# Substitutions in a minibinder against a RelE/StbE family toxin

The target is an addiction module toxin of the RelE/StbE family from Enterobacterales.

Target sequence: MRIEWSREAQEELWSIIDYIDERNPQAARRLHREIEAVVLSLPLNPLMHRLGRVDNTREIVVHPNYLIVYRIIGHIEVLSVIHAKREYP

Starting binder: MSEKAKKAKEEAMAKADALEANPDLSVEEKKKQAVAIMEQFEKDVKDSMSEEGKETFLENIEIVKSGEKKGKTGLYVFFSIQFSYAAQ

In silico complex, binder last:
């Protein structure tokens, strides 16, 4: 099962990692590696994670403060990378 | 595919680390070498890439060339995204 990234998700990832890198480069690298590992693991268990607030989406928490929102449409599409406190209760 | 793509990613990230750490390069020289690293990575993994992956490469390399995204963080994010398209 292949993985695609929406343009929005790509921009969000760049923005989040860049913001943290300005303050703490080691933290930025650690978060980025965690997000990458989670995304690359999604094809193994695509239905394992909780349903999202939007129909036909799922979410996974990476680090206490970040969510990856994705959907399954014959393949995996990463839709968003968001700060959980800002975007989800 | 996957072993070749993994090696290509490791090489690209190692080159990006060395590039960022080099105090003797100007900002413009670092940008030129960053683009070269991105192009070599794409060349190494292109046989594993979907059409969406190839389109994403073209969009993201233009962002780096324009200077809209900065520094080493942009390269690592780029390699991560492109690798996800190639690892399938």
């Amino acid at each position: 099962m292949r993985i695609e990234w929406s343009r929005e998700a790509q921009e969000e990832l760049w923005s989040i990692i860049d913001y943290i890198d300005e303050r703490n480069p080691q933290a930025a690298r650690r978060l980025h590696r965690e997000i990458e590992a989670v995304v690359l693991s999604l094809p193994l268990n695509p239905l394992m994670h909780r349903l999202g607030r939007v129909d036909n989406t799922r979410e996974i928490v990476v680090h206490p403060n970040y969510l990856i929102v994705y959907r399954i449409i014959g393949h995996i599409e990463v839709l968003s990378v968001i700060h959980a406190k800002r975007e989800y209760p | 595919m996957s072993e070749k793509a993994k090696k290509a990613k490791e090489e690209a990230m190692a080159k990006a680390d060395a590039l960022e750490a080099n105090p003797d390069l100007s900002v413009e020289e670092k940008k030129k070498q960053a683009v070269a690293i991105m192009e070599q990575f794409e060349k190494d993994v292109k046989d594993s890439m979907s059409e969406e992956g190839k389109e994403t490469f073209l969009e993201n390399i233009e962002i780096v060339k324009s200077g809209e995204k900065k520094g080493k963080t942009g390269l690592y994010v780029f390699f991560s995204i492109q690798f996800s398209y190639a690892a399938q």

Every structure and binding outcome here is a computed prediction, and none has been measured.

1. In complex with the target, the binder carrying p.Lys9Arg and p.Val77Arg is predicted to lose much of its affinity. Val77 originally nestles against target Leu13, Trp14, Ile17 and His32, while Lys9 pairs with target Glu36. The candidate cannot be placed reliably, but a long, charged arginine plausibly fits that largely nonpolar patch poorly.

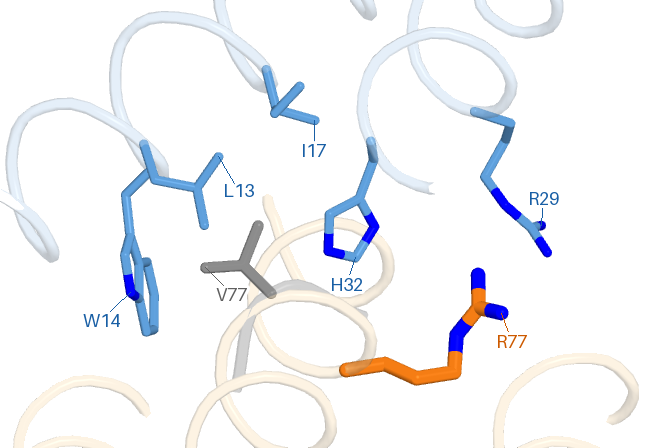
The p.Val77Arg site, superposed on the earlier pose near target Leu13, Trp14, Ile17 and His32, with the old side chain gray, the new one orange and target residues blue. Here and below, any dashes link polar atoms that lie close in one sampled model; the description keeps to bonds found in a majority of the models.

2. It seems from the prediction that p.Ser84Thr binds more strongly than the starting design. Threonine keeps serine's hydrogen bond to target Trp5 and adds contact with target Leu40, probably through its extra methyl group. This candidate becomes the incumbent.

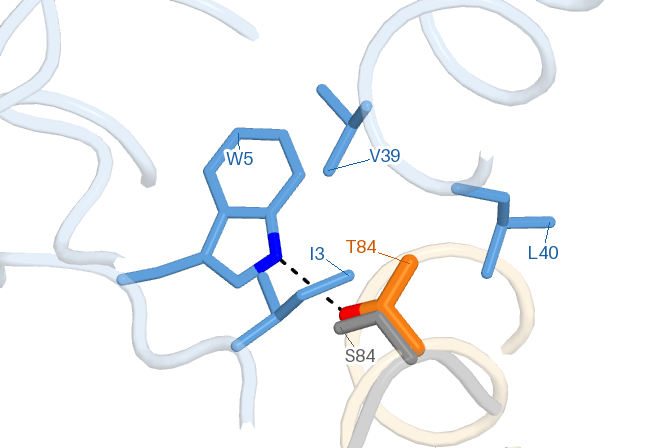
The p.Ser84Thr site with target Ile3, Trp5, Val39 and Leu40.

3. With p.Glu59Phe, p.Ile63Val, p.Val77Phe and p.Tyr85Ala, the binder may well bind far less avidly, as modelled. No dependable pose emerges. The substitutions remove a salt-bridge partner for target Arg7, alter two side chains touching target Trp14, and delete the tyrosine that lies against target Glu4 and Trp5. Their effects cannot be separated.

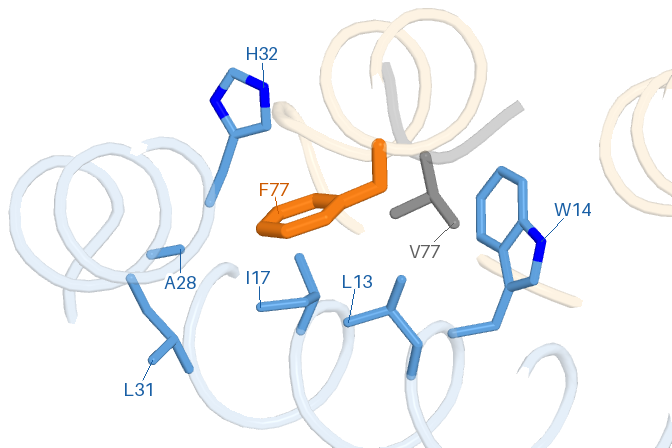
The p.Val77Phe site with target Leu13, Trp14, Ile17 and His32.

4. Together, p.Ser48Asn, p.Thr56Asn, p.Ile63Arg and p.Thr73Tyr are predicted to enhance affinity. Asn56 hydrogen-bonds to target Arg7 and Gln10, which threonine only grazes. Arg63 trades contact with target Trp14 for a salt bridge to target Glu11, and rests against Arg7 despite their like charges. Tyr73 gives up a hydrogen bond to target Asp21 but reaches target Ala28 and Arg29, bonding to the latter's backbone. Asn48 makes no lasting contact. No single substitution can be credited, and all four pass into the new incumbent.

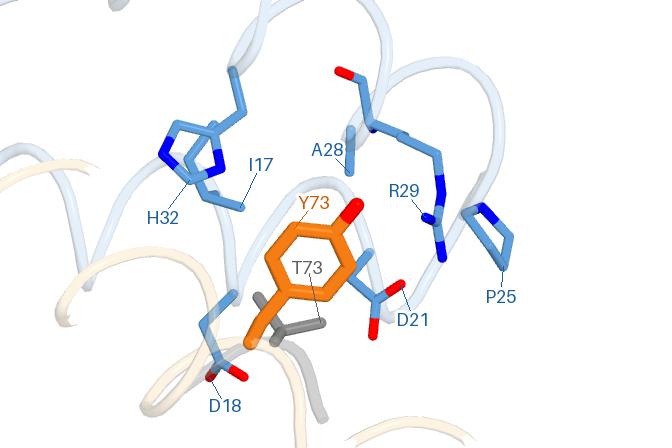
The p.Thr73Tyr site with target Ile17, Asp21, Ala28 and Arg29.

5. The variant with p.Glu52Arg and p.Arg63Lys seems, in the model, to bind less strongly than the incumbent. Arg52 removes a like-charge pairing with target Glu4, and Lys63 keeps the salt bridge to target Glu11. However, Lys63 no longer lies against target Arg7, and binder Asn56 and Asn60 lose their hydrogen bonds to it, which may outweigh the better charge match.

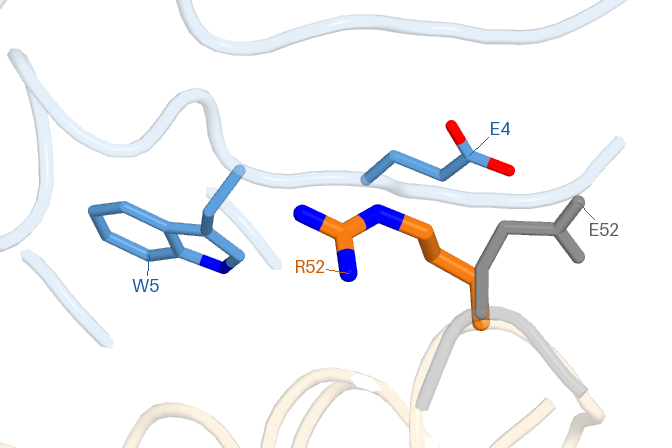
The p.Glu52Arg site with target Glu4 and Trp5.

6. With p.Asp17Arg, p.Glu59Met, p.Lys69Val and p.Ser80Asn, the binder is expected to bind less avidly. Met59 and Val69 forfeit salt bridges to target Arg7 and Glu11. Asn80 keeps serine's hydrogen bond to target Glu36 but not the one to target His32, and position 17 stays out of contact. A new bridge from binder Glu68 to Arg7 apparently does not compensate.

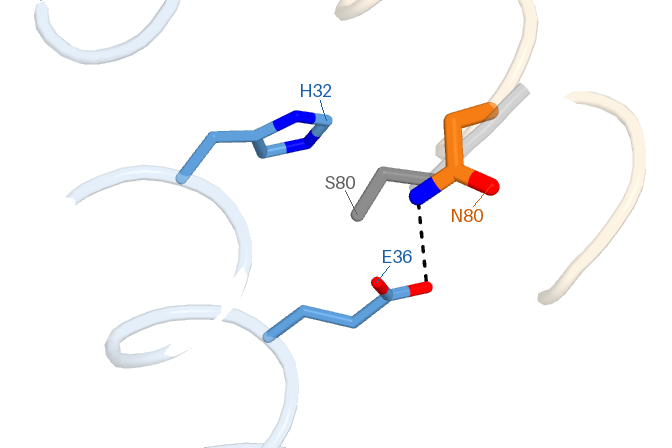
The p.Ser80Asn site with target His32 and Glu36.

7. The pair p.Arg63Glu and p.Val77Lys is predicted to reduce affinity sharply. Glu63 loses the salt bridge to target Glu11 and only brushes target Arg7. Lys77 still touches target Trp14 but abandons Leu13 and Ile17. A lost ion pair and a charge on a nonpolar surface could both contribute.

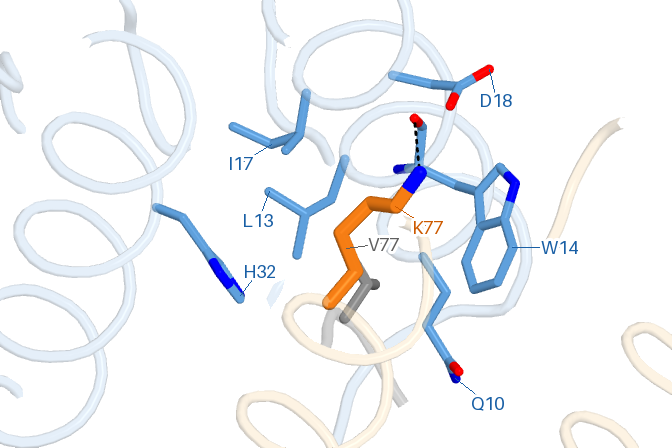
The p.Val77Lys site with target Leu13, Trp14 and Ile17.

8. The p.Lys9Arg variant seems, by computation, to bind less strongly than the incumbent. Arginine preserves the salt bridge to target Glu36, so local contacts do not explain the decline. Farther away, binder Tyr73 loses its hydrogen bond to the backbone of target Arg29.

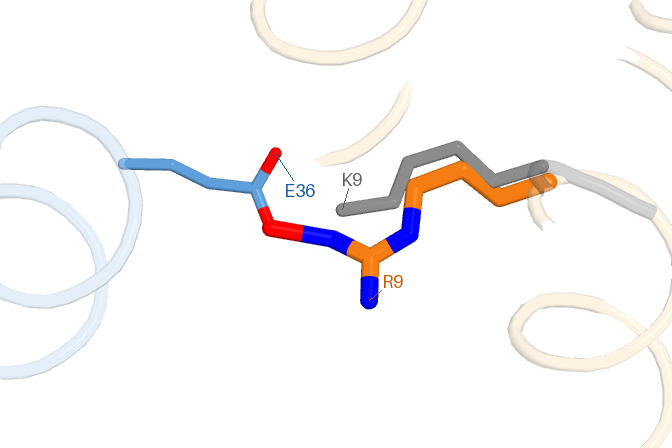
The p.Lys9Arg site with target Glu36.

9. With p.Glu59Lys, the modelled binder may well bind less avidly. Reversing the charge turns a salt bridge with target Arg7 into a glancing contact, and binder Asn56 also loses its bond to Arg7. A positive side chain here probably unsettles the polar network around that arginine.

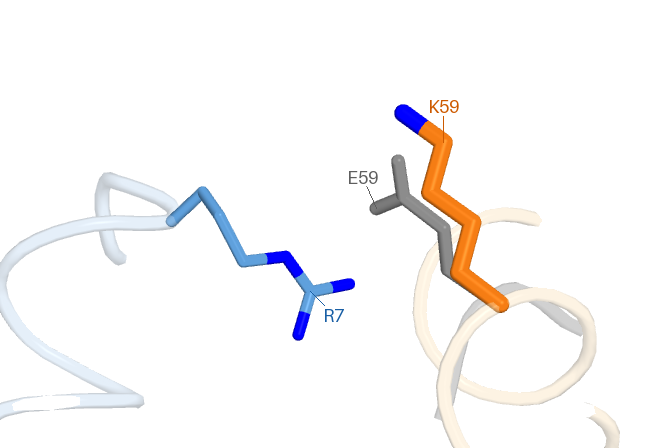
The p.Glu59Lys site with target Arg7.

10. Combining p.Asn56Leu and p.Val77Thr brings a large predicted reduction in affinity. Leu56 touches target Gln10 but cannot replace asparagine's hydrogen bonds, and binder Asn60 also loses its bonds to target Arg7 and Gln10. Thr77, valine-sized but more polar, keeps target Leu13 and Trp14 while losing Ile17. Either substitution may be costly.

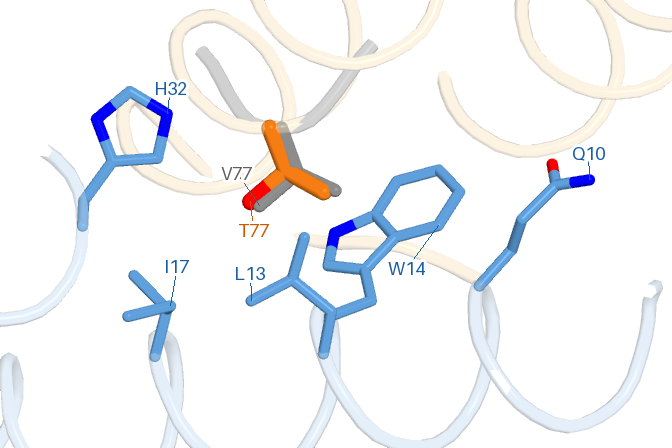
The p.Val77Thr site with target Leu13, Trp14 and Ile17.

11. It seems from the model that the variant with p.Glu52Asp and p.Asn56Gln binds far less strongly than the incumbent. The shorter Asp52 stays near the like charge of target Glu4 without resting against it. The longer Gln56 keeps target Gln10 but bonds to the backbone of target Trp5 instead of Arg7, which binder Asn60 also releases. Side-chain length appears to matter even when the chemistry is conserved.

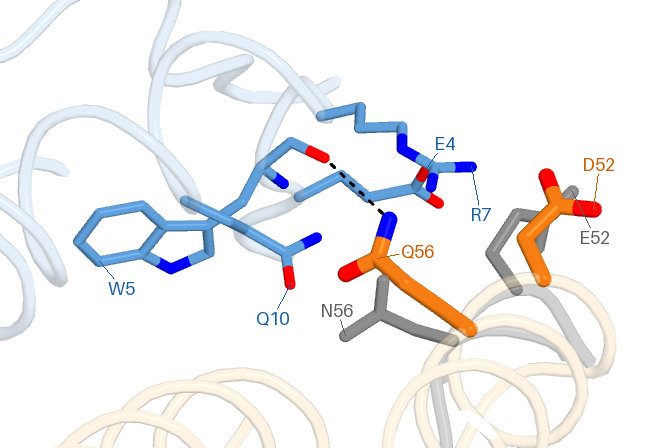
The p.Asn56Gln and p.Glu52Asp sites with target Glu4, Trp5, Arg7 and Gln10.

12. With p.Asn56Leu and p.Glu59His, the binder is expected to bind much less avidly. His59 replaces the salt bridge to target Arg7 with a hydrogen bond and close contact. As in candidate 10, positions 56 and 60 both lose their bonds to target Arg7 and Gln10, which casts suspicion on the shared leucine.

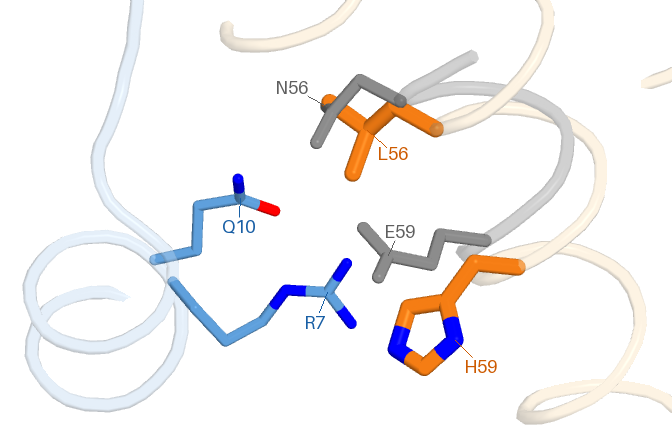
The p.Asn56Leu and p.Glu59His sites with target Arg7 and Gln10.

13. The pair p.Lys9Tyr and p.Gly74Ala is predicted to enhance affinity. Tyr9 exchanges the salt bridge to target Glu36 for a hydrogen bond and close packing. Ala74, like glycine, only skims target Trp14, though alanine generally steadies a helix. Binder Lys72 also gains a salt bridge to target Asp21. The credit cannot be divided, and this candidate becomes the incumbent.

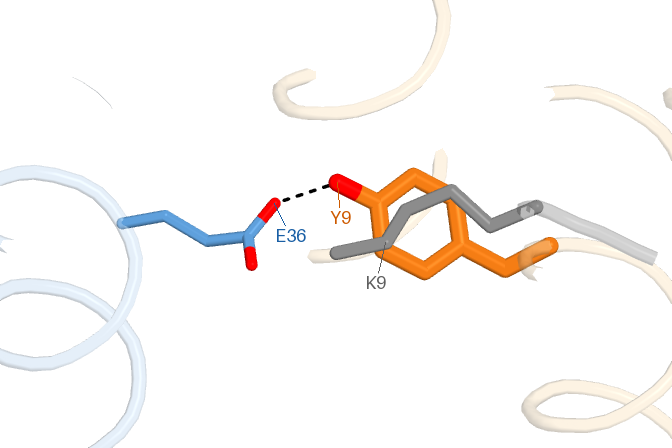
The p.Lys9Tyr site with target Glu36.

14. The variant with p.Ile61Thr and p.Glu62Lys seems, as computed, to bind more strongly than the incumbent. Neither position holds a contact with the target before or after, so any effect is presumably indirect. Binder Asn60 and Tyr73 gain contacts with target Trp14, and Tyr73 with target Ala28, while binder Glu59 loses its bridge to target Arg7. Both substitutions are carried forward.

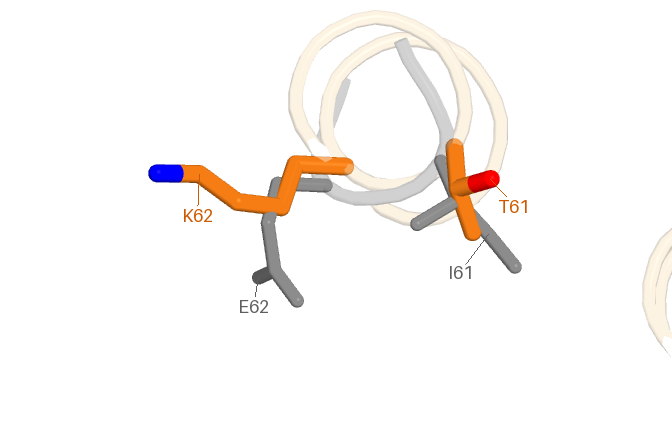
The p.Ile61Thr and p.Glu62Lys sites, with no target residue near enough to draw.

15. With p.Tyr73Val and p.Phe78Arg, the binder may well bind far less avidly, according to the prediction. Tyr73 spans target Ile17, Asp21, Ala28 and His32, and Phe78 grazes target Trp14. Neither replacement keeps a steady contact, and the binder docks differently. Losing the tyrosine's broad footprint is a plausible cause.

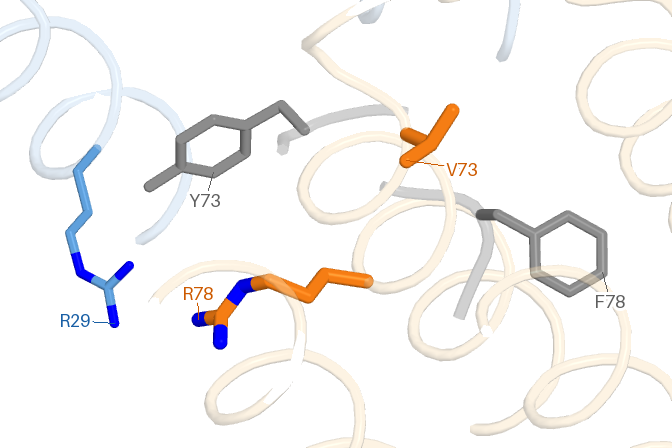
The p.Tyr73Val and p.Phe78Arg sites with target Arg29, the earlier binder superposed on the candidate's pose.

16. Together, p.Tyr9Val, p.Lys69Arg, p.Tyr73Ser and p.Phe78His are predicted to reduce affinity greatly. Arg69 preserves lysine's contacts with target Glu11 and Trp14, but Val9 loses target Glu36 and His78 makes no lasting contact. Ser73 engages only target Asp18, again suggesting that a small residue cannot cover the tyrosine's surface.

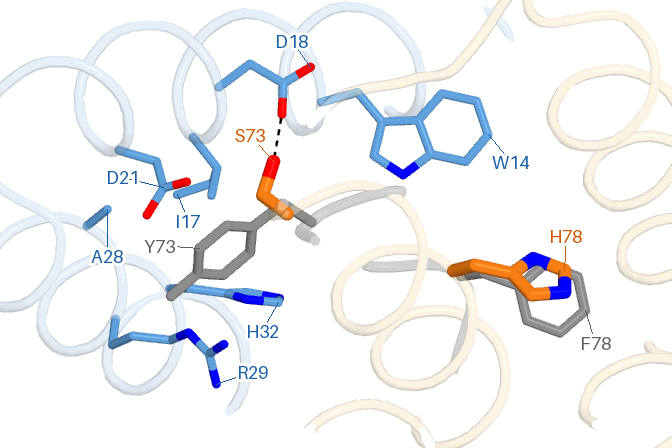
The p.Tyr73Ser and p.Phe78His sites with target Trp14, Ile17, Asp18 and Asp21.

17. The variant with p.Val64Phe, p.Lys70Asn, p.Lys72Gln and p.Gln88Lys seems, in the model, to bind far less strongly than the incumbent. None of the new side chains holds a contact. Three of the originals touch the target only lightly, so the clearest loss is the salt bridge from Lys72 to target Asp21.

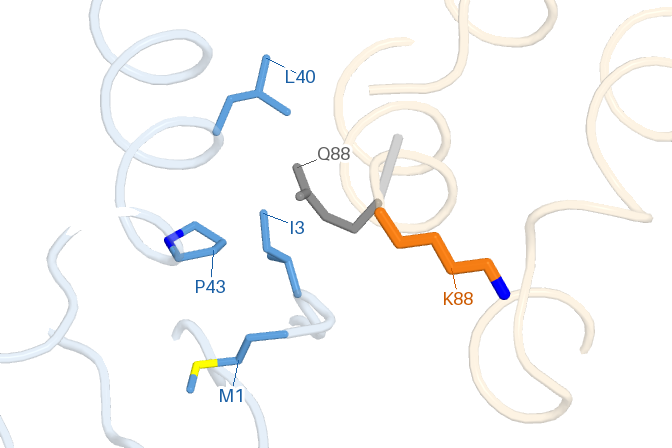
The p.Gln88Lys site with target Met1, Ile3, Leu40 and Pro43.

18. With p.Tyr9Gln, p.Lys69Glu, p.Ala74Val and p.Tyr85Met, the binder is expected to bind much less avidly. The pose changes, and these positions lose their contacts with target Glu4, Trp5, Glu11, Trp14 and Glu36. Glu69 would face a like charge at Glu11 in the old pose, but no one substitution can be blamed.

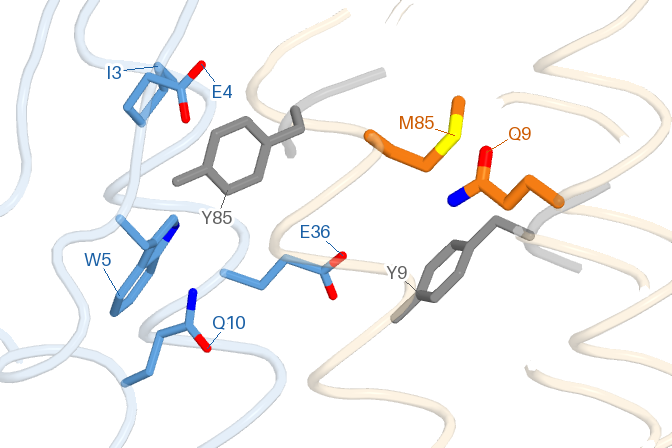
The p.Tyr85Met and p.Tyr9Gln sites with target Glu4, Trp5 and Glu36.

19. The p.Lys72Tyr substitution is predicted to reduce affinity sharply. Tyrosine loses the salt bridge to target Asp21 and finds no steady partner, while neighboring Tyr73 loses its backbone hydrogen bond to target Trp14. Both losses also occur in candidate 17, and this isolated substitution suggests that the lysine helps anchor this end of its helix.

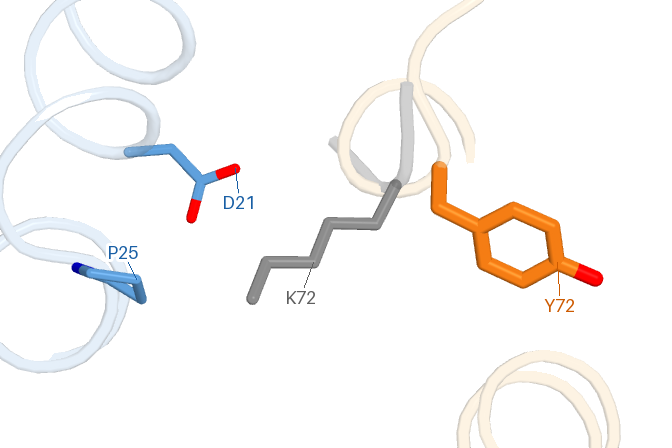
The p.Lys72Tyr site with target Asp21 and Pro25.

Candidate 14 is the best design overall, with a confidently modelled interface and far stronger predicted binding than the start. It carries p.Lys9Tyr, p.Ser48Asn, p.Thr56Asn, p.Ile61Thr, p.Glu62Lys, p.Ile63Arg, p.Thr73Tyr, p.Gly74Ala and p.Ser84Thr.

Final binder: MSEKAKKAYEEAMAKADALEANPDLSVEEKKKQAVAIMEQFEKDVKDNMSEEGKENFLENTKRVKSGEKKGKYALYVFFSIQFTYAAQ

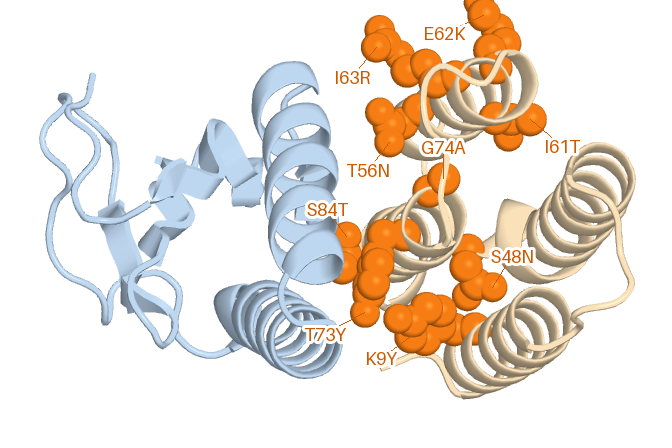
The final complex, with the target pale blue, the binder pale orange and side chains that differ from the start as orange spheres.

The predictions favor a binder whose fourth helix covers the target's nonpolar surface with closely fitted side chains. A large aromatic at binder position 73 spans target Ile17 to His32, Val77 and Ile81 meet target Leu13 and the tryptophans, and Tyr85 lies against target Glu4 and Trp5. Threonine at 84 combines a hydrogen bond to Trp5 with contact to target Leu40.

Around this core, the models favor short amides at binder positions 56 and 60 for target Arg7 and Gln10, and positive side chains at 63 and 69 for target Glu11 and at 72 for target Asp21. Binder Tyr9 and Ser80 supply hydroxyl groups to target Glu36.

Arginine at 9, lysine at 59 and especially tyrosine at 72 are each disfavored on their own. The predictions also discourage shrinking Tyr73, lengthening Asn56 or making it nonpolar, and giving position 77 charge, polarity or bulk, although these changes appear only in combination with others.